# Redesigning a minibinder against a hybrid histidine kinase

The target was a multi-sensor hybrid histidine kinase from Spirosomataceae, possibly a single domain of it. Its site was mostly helical, with exposed hydrophobic side chains bordered by charged ones.

Target sequence: MSSTNEPSSGNSVWVVDDNKEAAFTLSMLLKIKGYQVSTYYSGQDALEAAERQQPDAVVLDLGMPGIDGYDTCRLLRQRPRGADVLVIALSGYGKEEDIRQSFESGFNAHLVKPVDLVRLIELLENSAPAN

Starting binder, 78 residues: MSEFEIKELNEEELKKEVEKARKEGRNVLVVIYKDGDDKRHPFGGAKFPKERLRKVAENIRQQLSEIIDEFEVIVFLN

Folding the sequences together gives this model.
């Protein structure tokens, strides 16, 4: 018998965070949960990768130097089929302005660090981009 | 091993990677858990100062406890 693998946000996930320890930690946890994870340490690196491939979901830190998470999300959304990607914001603080700005930039969800892994997995499983 | 490397290794490969890290003076983090009835999926670690790797290990332990019943997070400091 085979398990049904529905094509949702749950299989290919990018972790984008300039904090290498945080990126490693989250990538490891998602990999253990069975996701195919690619890790980028800057918005620039993620955007360059997006020229060649598109993930099902991106977990994206907002406070990156250079191209920050808000601009990274805006640019991802501008790509062909960019609206199909589930983009989840990670922030250090849950200020209302940060949350509002994340949704205005095109994020689907906003999580405050330290990341609640159960909540993140729920988002990846339940908030799949349109069929 | 590069700065961050995540691998799935069997026990023999894990022993070799840990010994290699010891000889090279690298610190590594290994996560061991069951997938189904058997099978451990050890991961290789990172080349970081020990206090940073310990913090990573603590965060992983905390978060894995939310989703996996049985696991170990082991840090080899060299």
């Amino acid at each position: 018998m085979s398990s049904t693998n529905e094509p949702s946000s749950g299989n290919s996930v990018w972790v984008v965070d300039d904090n290498k320890e945080a990126a490693f930690t989250l990538s490891m946890l998602l990999k253990i949960k069975g996701y195919q994870v690619s890790t980028y340490y800057s918005g620039q690196d993620a955007l360059e990768a997006a020229e060649r491939q598109q993930p099902d979901a991106v977990v994206l830190d907002l406070g990156m130097p250079g191209i920050d998470g808000y601009d990274t999300c805006r640019l991802l959304r501008q790509r062909p089929r960019g609206a199909d990607v589930l983009v989840i914001a990670l922030s250090g603080y849950g200020k209302e302005e940060d949350i509002r700005q994340s949704f205005e930039s095109g994020f689907n969800a906003h999580l405050v660090k330290p990341v609640d892994l159960v909540r993140l997995i729920e988002l990846l499983e339940n908030s799949a981009p349109a069929n | 091993m590069s700065e961050f490397e995540i691998k799935e290794l069997n026990e023999e490969e894990l022993k070799k990677e840990v010994e290699k890290a010891r000889k090279e003076g690298r610190n590594v983090l290994v996560v061991i858990y069951k997938d189904g009835d058997d099978k451990r999926h050890p991961f290789g670690g990172a080349k970081f100062p020990k206090e940073r790797l310990r913090k990573v290990a603590e965060n992983i332990r905390q978060q894995l406890s939310e989703i996996i019943d049985e696991f170990e997070v082991i840090v080899f400091l060299n």

Along one target helix, Phe24, Thr25, Met28, Leu29 and Ile32 formed a largely nonpolar stripe, with Lys20 and Glu21 at one end and Lys31 and Lys33 at the other. Target Leu117 and Ile121 extended this surface. The binder met it with loops, strands and its second helix.

All structures and changes in binding were predicted, not measured. Each design was made from the incumbent, the best binder so far, and compared with it. Every change was to the binder.

## The second helix, second strand and N-terminal loop

Design 1 changed lysine 55 to arginine, valine 56 to methionine and asparagine 59 to threonine in the second helix. Lys55 had no steady contact, Val56 lay against target Glu21 and Phe24, and Asn59 grazed target Thr25. The set was predicted to boost binding and was kept. Arg55 brushed target Glu21, Met56 retained valine's partners, and Thr59 settled against target Thr25. Binder Gln63 gained a hydrogen bond to the target Val115 backbone, while binder Glu3 lost its salt bridge to target Lys20. The helix may have seated more closely, though no single change could be credited.

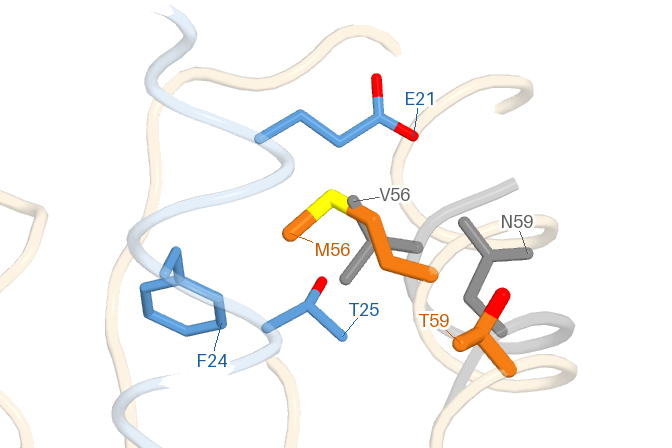
Valine 56 to methionine and asparagine 59 to threonine near target Glu21, Phe24 and Thr25, with old side chains gray, new ones orange and target residues blue. Each close-up shows one of several predicted models, with close polar atoms joined by dashes; the discussion ignores those that don't recur across predictions.

Design 2 changed lysine 39 to phenylalanine and histidine 41 to tryptophan, second-strand positions without steady target contact. The pair was computed to be unfavorable and was dropped. Neither new ring engaged the target, and binder Glu66 lost contact with target Val118, suggesting an indirect effect.

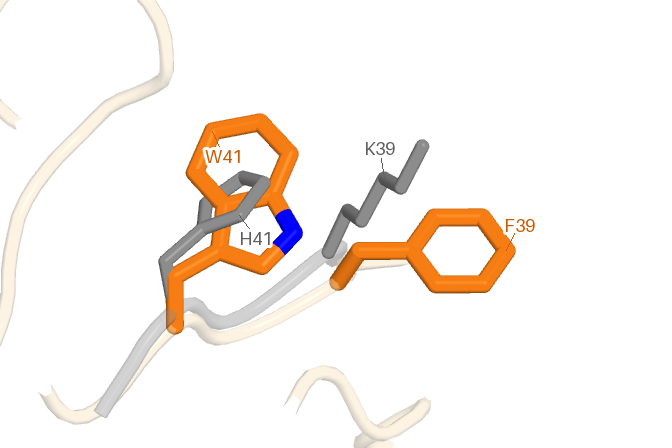
Lysine 39 to phenylalanine and histidine 41 to tryptophan, with no target residue close enough to draw.

In design 3, phenylalanine 4 went to leucine in the N-terminal loop and proline 42 to threonine in the second strand. Phe4 had touched target Lys20, and Pro42 target Ile32. Computed to be favorable, this became the incumbent. Leu4 lay against target Phe24, Thr39 and Tyr41, and Thr42 reached target Met28 as well as Ile32. Broader coverage of nonpolar surface probably helped.

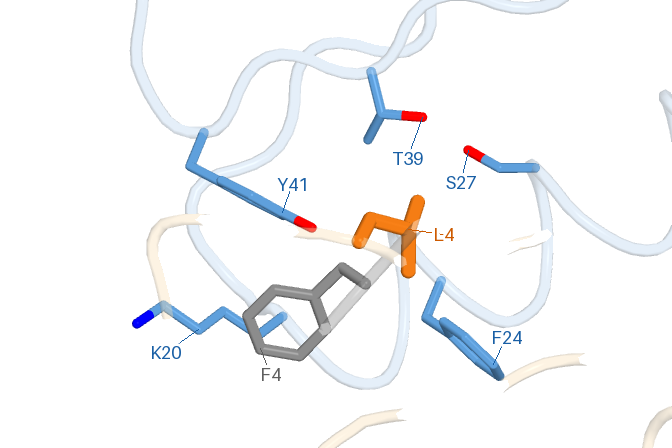
Phenylalanine 4 to leucine among target Lys20, Phe24, Thr39 and Tyr41.

Design 4 changed glutamate 5 to glutamine, isoleucine 6 to glutamate and glutamine 63 to asparagine. In the loop, Glu5 had grazed target Phe24, and Ile6 had covered target Phe24, Ser27, Met28 and Lys31. Gln63 had touched target Leu29 and Leu117 and hydrogen-bonded to the target backbone at Val115 and Leu117. The changes were predicted to diminish binding. Gln5 made no steady contact, Glu6 only brushed target Lys31, and Asn63 kept its packing without the hydrogen bonds. A charge in place of a well-packed isoleucine was a plausible cost.

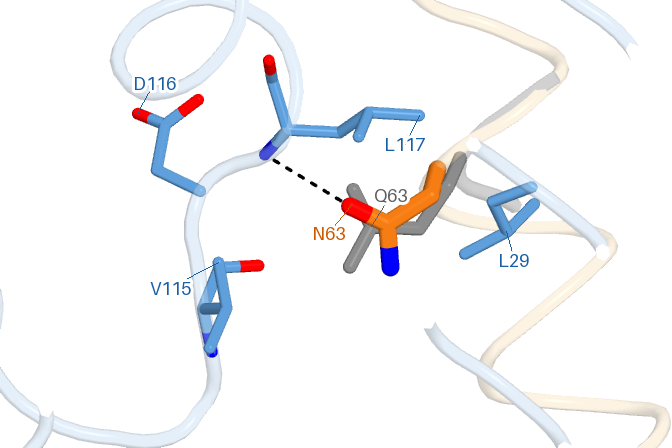
Glutamine 63 to asparagine beside target Leu29, Val115, Asp116 and Leu117.

## Around the target's nonpolar stripe

Design 5 changed leucine 29 to lysine in the first strand and methionine 56 to glycine. Binder Leu29 had rested on target Met28, and Met56 on target Glu21 and Phe24. The result was computed to be strongly unfavorable. No reliable bound arrangement emerged. Lysine probably brought charge into nonpolar packing, while glycine removed a side chain and may have loosened the helix.

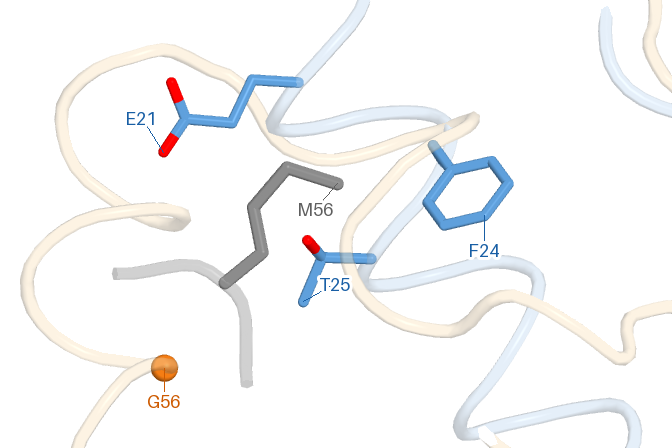
Methionine 56 to glycine, laid onto the earlier design's pose near target Glu21, Phe24 and Thr25.

Design 6 changed methionine 1 to phenylalanine, glycine 44 to methionine and leucine 64 to lysine. Met1 had no steady partner, Gly44 in the second strand skimmed target Phe24 and Met28, and Leu64 in the second helix sat on target Leu29 and Ile32. These changes were predicted to diminish binding sharply, and the binder could not be placed with confidence. Crowding at position 44 and a buried charge at 64 were both plausible causes.

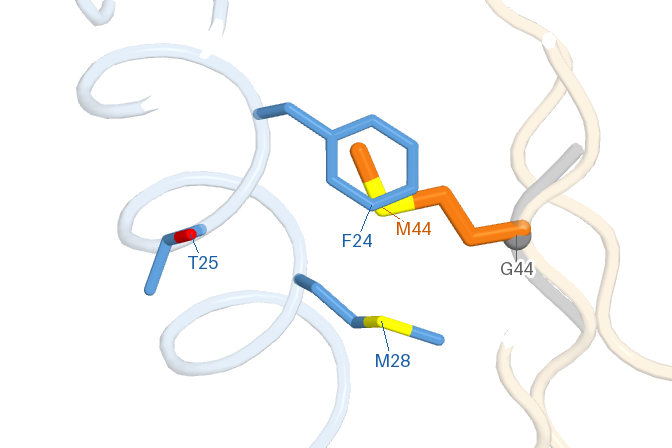
Glycine 44 to methionine, overlaid on the earlier pose by target Phe24, Thr25 and Met28.

Design 7 changed only isoleucine 68 to tyrosine, just past the second helix, where Ile68 had no steady contact. It was computed to be neutral and was not kept. Tyr68 reached target Ile32 and Lys33, binder Ile67 met target Val118, and binder Tyr33 hydrogen-bonded to the target Ile32 backbone. These additions at the rim apparently counted for little.

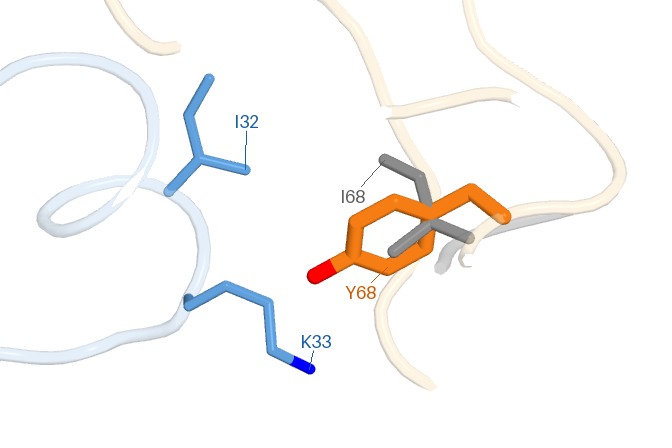
Isoleucine 68 to tyrosine beside target Ile32 and Lys33.

Design 8 changed valine 31 to leucine and glycine 44 to leucine. Val31, in the first strand, had touched target Ile32, and Gly44 had skimmed target Phe24 and Met28. The pair was computed to be highly unfavorable, with no dependable model of the complex. The strands may have lain too near the target helix to accept more bulk.

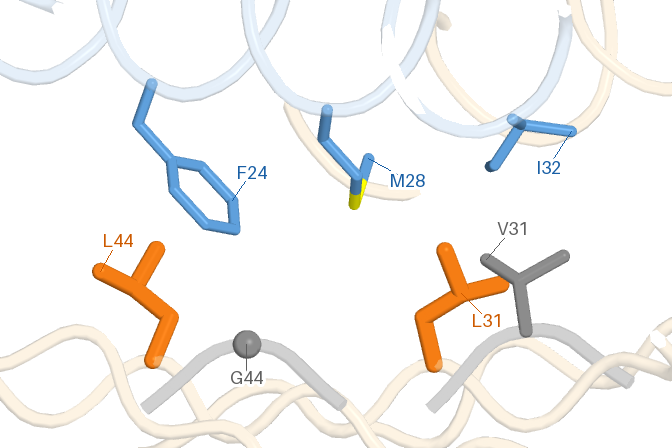
Valine 31 to leucine and glycine 44 to leucine near target Phe24, Met28 and Ile32.

Design 9 changed glutamate 5 to leucine, isoleucine 6 to tyrosine and leucine 29 to alanine. Glu5 had grazed target Phe24, Ile6 had spanned target Phe24, Ser27, Met28 and Lys31, and binder Leu29 had touched target Met28. The combination was predicted to diminish binding. Leu5 still only grazed its partner, Tyr6 held just target Met28 and Lys31, and Ala29 had no steady contact. Thinner coverage of the stripe was the likely reason.

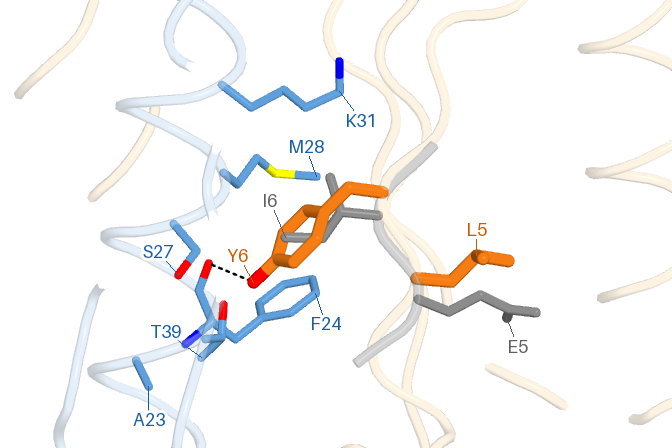
Isoleucine 6 to tyrosine and glutamate 5 to leucine near target Phe24, Ser27, Met28 and Lys31.

In design 10, leucine 4 went to valine and threonine 59 to valine. Leu4 had touched target Phe24, Thr39 and Tyr41, while Thr59 by then only brushed target Thr25. Predicted binding was about the same, so the incumbent stayed. Val4 lost target Thr39 and Val59 pressed against target Thr25, perhaps an even trade.

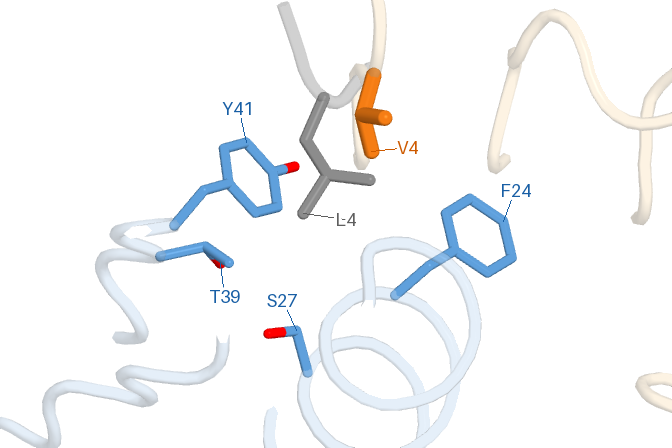
Leucine 4 to valine among target Phe24, Ser27, Thr39 and Tyr41.

## The far end of the second helix

Design 11 changed glutamine 63 to methionine, replacing the amide that bonded to the target backbone at Val115 and Leu117. The change was computed to be neutral and was not adopted. Met63 kept glutamine's packing against target Leu29 and Leu117, and binder Tyr33 gained a hydrogen bond to the target Ile32 backbone. Glutamine's hydrogen bonds therefore seemed replaceable.

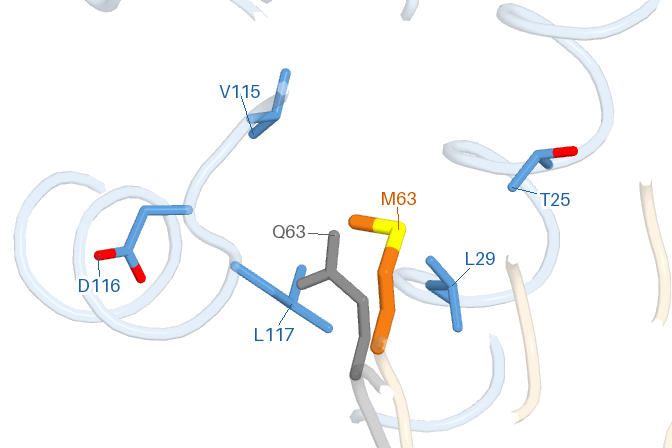
Glutamine 63 to methionine near target Leu29, Val115 and Leu117.

Design 12 changed leucine 64 to lysine and glutamate 66 to leucine. Leu64 had sat on target Leu29 and Ile32, and Glu66 near the like charge of target Asp116. Together they were predicted to diminish binding greatly, and the binder's position became uncertain. Any relief from repulsion was probably outweighed by lysine facing a hydrophobic patch, as in design 6.

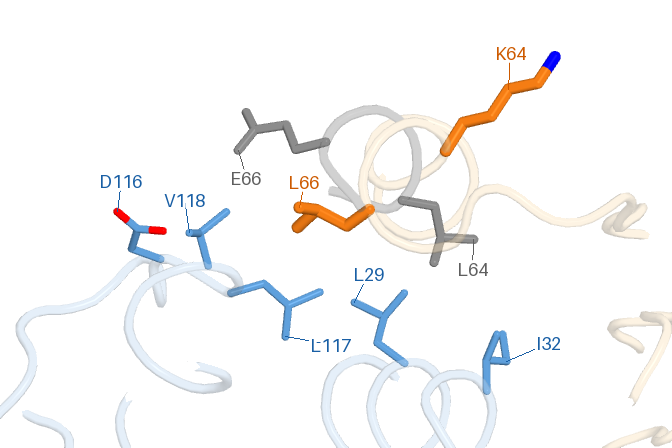
Glutamate 66 to leucine and leucine 64 to lysine near target Leu29, Ile32 and Asp116.

## The strands and the ends of the target helix

Design 13 changed histidine 41 to tryptophan alone, at a position with no steady target contact. It was predicted to boost binding greatly and became the incumbent. Trp41 had no steady contact either, but the N-terminal loop shifted. Binder Leu4 gained target Met28 and Lys31, and binder Ile6 left target Phe24, Ser27 and Met28 for Ile32. Tryptophan may have altered the binder's internal packing, though the contacts did not explain so large a gain.

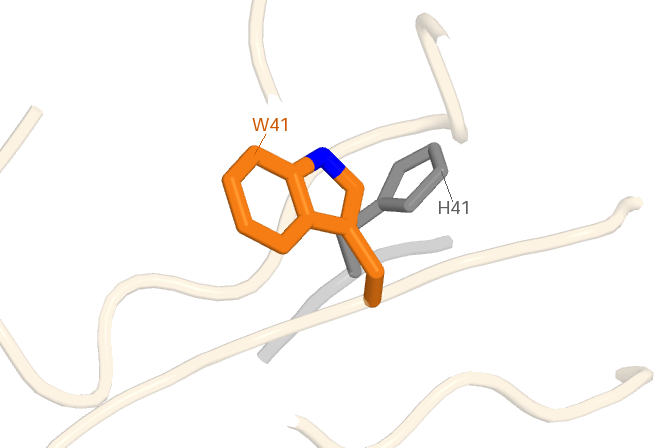
Histidine 41 to tryptophan, with no target residue within drawing range.

Design 14 changed arginine 52 to serine and isoleucine 60 to leucine in the second helix. Arg52 had formed a salt bridge with target Glu21, and Ile60 had touched target Thr25 and Leu29. This was computed to be strongly unfavorable. Ser52 hydrogen-bonded to target Glu21, binder Arg55 took up a salt bridge with it, and Leu60 added target Met28. However, binder Val31 lost target Met28, and binder Gln63 its hydrogen bond to target Leu117. The substitute bridge may have been inadequate, or leucine's shape may have disturbed nearby packing.

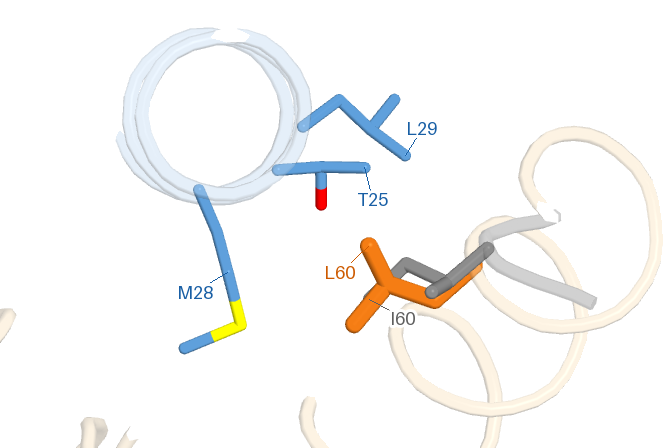
Isoleucine 60 to leucine against target Thr25, Met28 and Leu29.

Design 15 changed threonine 42 to serine, phenylalanine 48 to tyrosine and arginine 52 to histidine. Thr42 had touched target Met28 and Ile32, loop residue Phe48 had covered target Lys20, Glu21 and Phe24, and Arg52 had paired with target Glu21. The set was predicted to diminish binding. Ser42 merely brushed target Met28, Tyr48 hydrogen-bonded to the target Lys20 backbone, and His52 to target Glu21. These bonds apparently did not repay the lost packing and salt bridge.

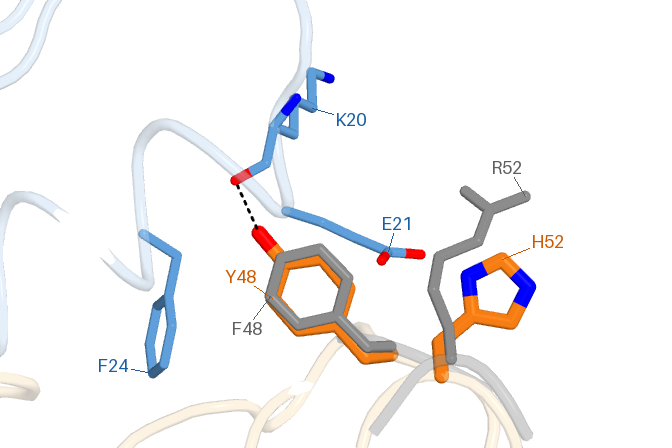
Phenylalanine 48 to tyrosine and arginine 52 to histidine near target Lys20, Glu21 and Phe24.

Design 16 changed isoleucine 68 to tyrosine and phenylalanine 76 to tyrosine. Ile68 had grazed target Ile32, while Phe76 in the third strand had no steady contact. The pair was computed to be very unfavorable. Tyr68 rested on target Ile32, Tyr76 stayed unengaged, and the N-terminal loop lost the contacts gained in design 13. Tyr68 had been neutral in an earlier incumbent, which tentatively implicated the hydroxyl at 76 in disturbing the fold.

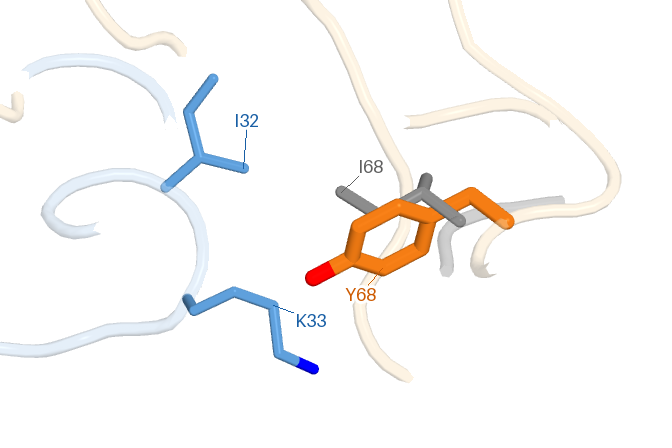
Isoleucine 68 to tyrosine next to target Ile32 and Lys33.

Design 17 changed lysine 7 to glycine in the N-terminal loop, lysine 39 to phenylalanine and glycine 44 to lysine. Neither original lysine had a steady partner, and Gly44 had skimmed target Phe24 and Met28. The changes were predicted to diminish binding severely. Lys44 lay against target Phe24, Gly7 and Phe39 made no steady contact, and binder Val31 lost target Met28. Crowding at 44 was possible but was not isolated.

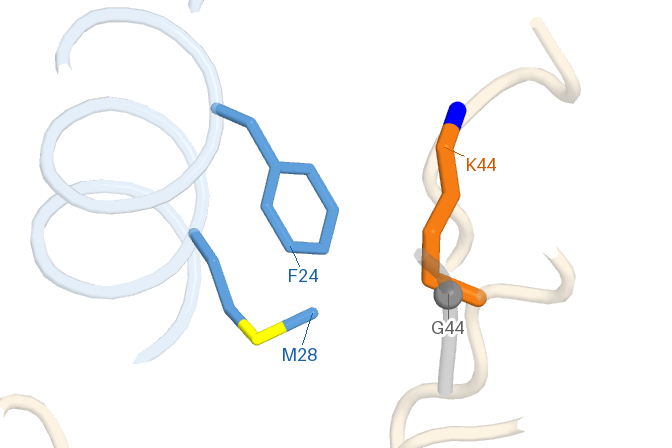
Glycine 44 to lysine beside target Phe24 and Met28.

Design 18 changed only lysine 39 to phenylalanine, where Lys39 had no steady contact. It was computed to be strongly unfavorable. Phe39 remained off the target, yet binder Leu4 lost target Met28 and Lys31, and binder Ile6 lost target Ile32. This seemingly indirect effect could have accounted for design 17, and may have masked tryptophan's benefit in design 2.

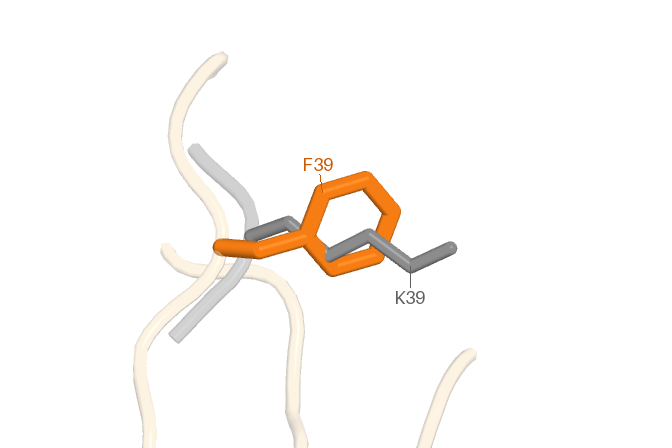
Lysine 39 to phenylalanine, with no target residue near enough to show.

Design 19 changed phenylalanine 48 to tryptophan and leucine 64 to lysine. Phe48 had covered target Lys20, Glu21 and Phe24, and Leu64 target Leu29 and Ile32. The pair was predicted to diminish binding sharply. As in every design with Lys64, no trustworthy complex emerged, which suggested a buried charge and left tryptophan's effect unknown.

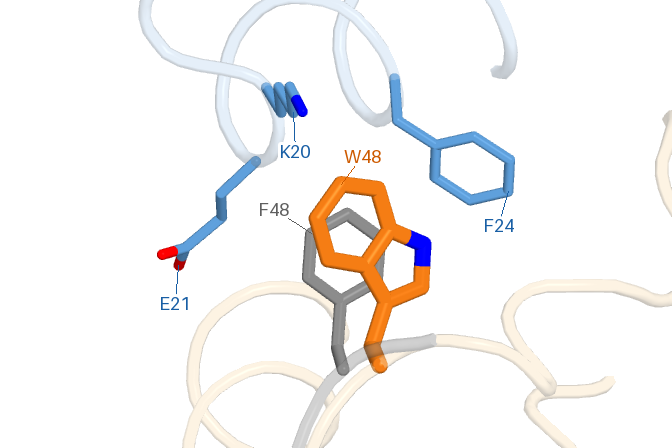
Phenylalanine 48 to tryptophan, placed on the earlier pose near target Lys20, Glu21 and Phe24.

## The whole interface

The best was design 13, predicted to bind far better than the start, with a confidently modelled interface. It carried Arg55, Met56 and Thr59 from design 1, Leu4 and Thr42 from design 3, and Trp41.

Final sequence: MSELEIKELNEEELKKEVEKARKEGRNVLVVIYKDGDDKRWTFGGAKFPKERLRRMAETIRQQLSEIIDEFEVIVFLN

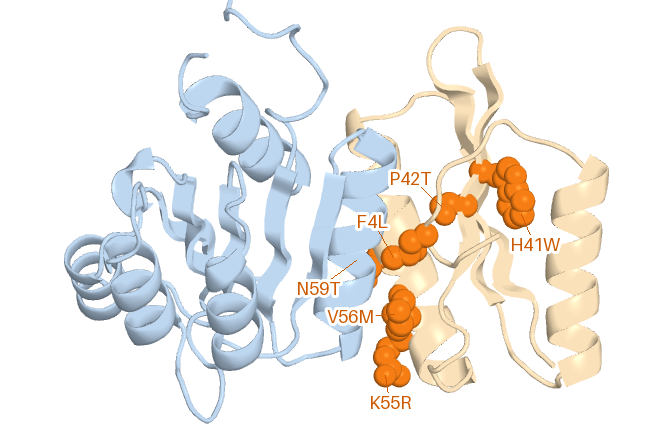
The final complex, with the target pale blue, the binder pale orange and side chains that differ from the start as orange spheres.

The predictions favored close, mostly nonpolar coverage of the target helix. Binder Leu4, Ile6, Leu29, Val31, Tyr33 and Thr42 surrounded target Met28 and Ile32, while aliphatic Ile60, Leu64 and Ile67 on the binder covered target Leu29, Leu117 and Ile121. Near target Glu21 and Phe24, the favored binder offered aromatic Phe48, flexible Met56 and positively charged Arg52. Position 63 accepted glutamine or methionine. Away from the target, the predictions preferred tryptophan to histidine at 41 and lysine to phenylalanine at 39.

They disfavored designs with charge at binder positions 6, 29 or 64, bulk in place of Gly44, or loss of Arg52, although that evidence came from combined changes. Overall, they favored keeping the hydrophobic fit and the salt bridge to target Glu21 over adding hydrogen bonds at the rim.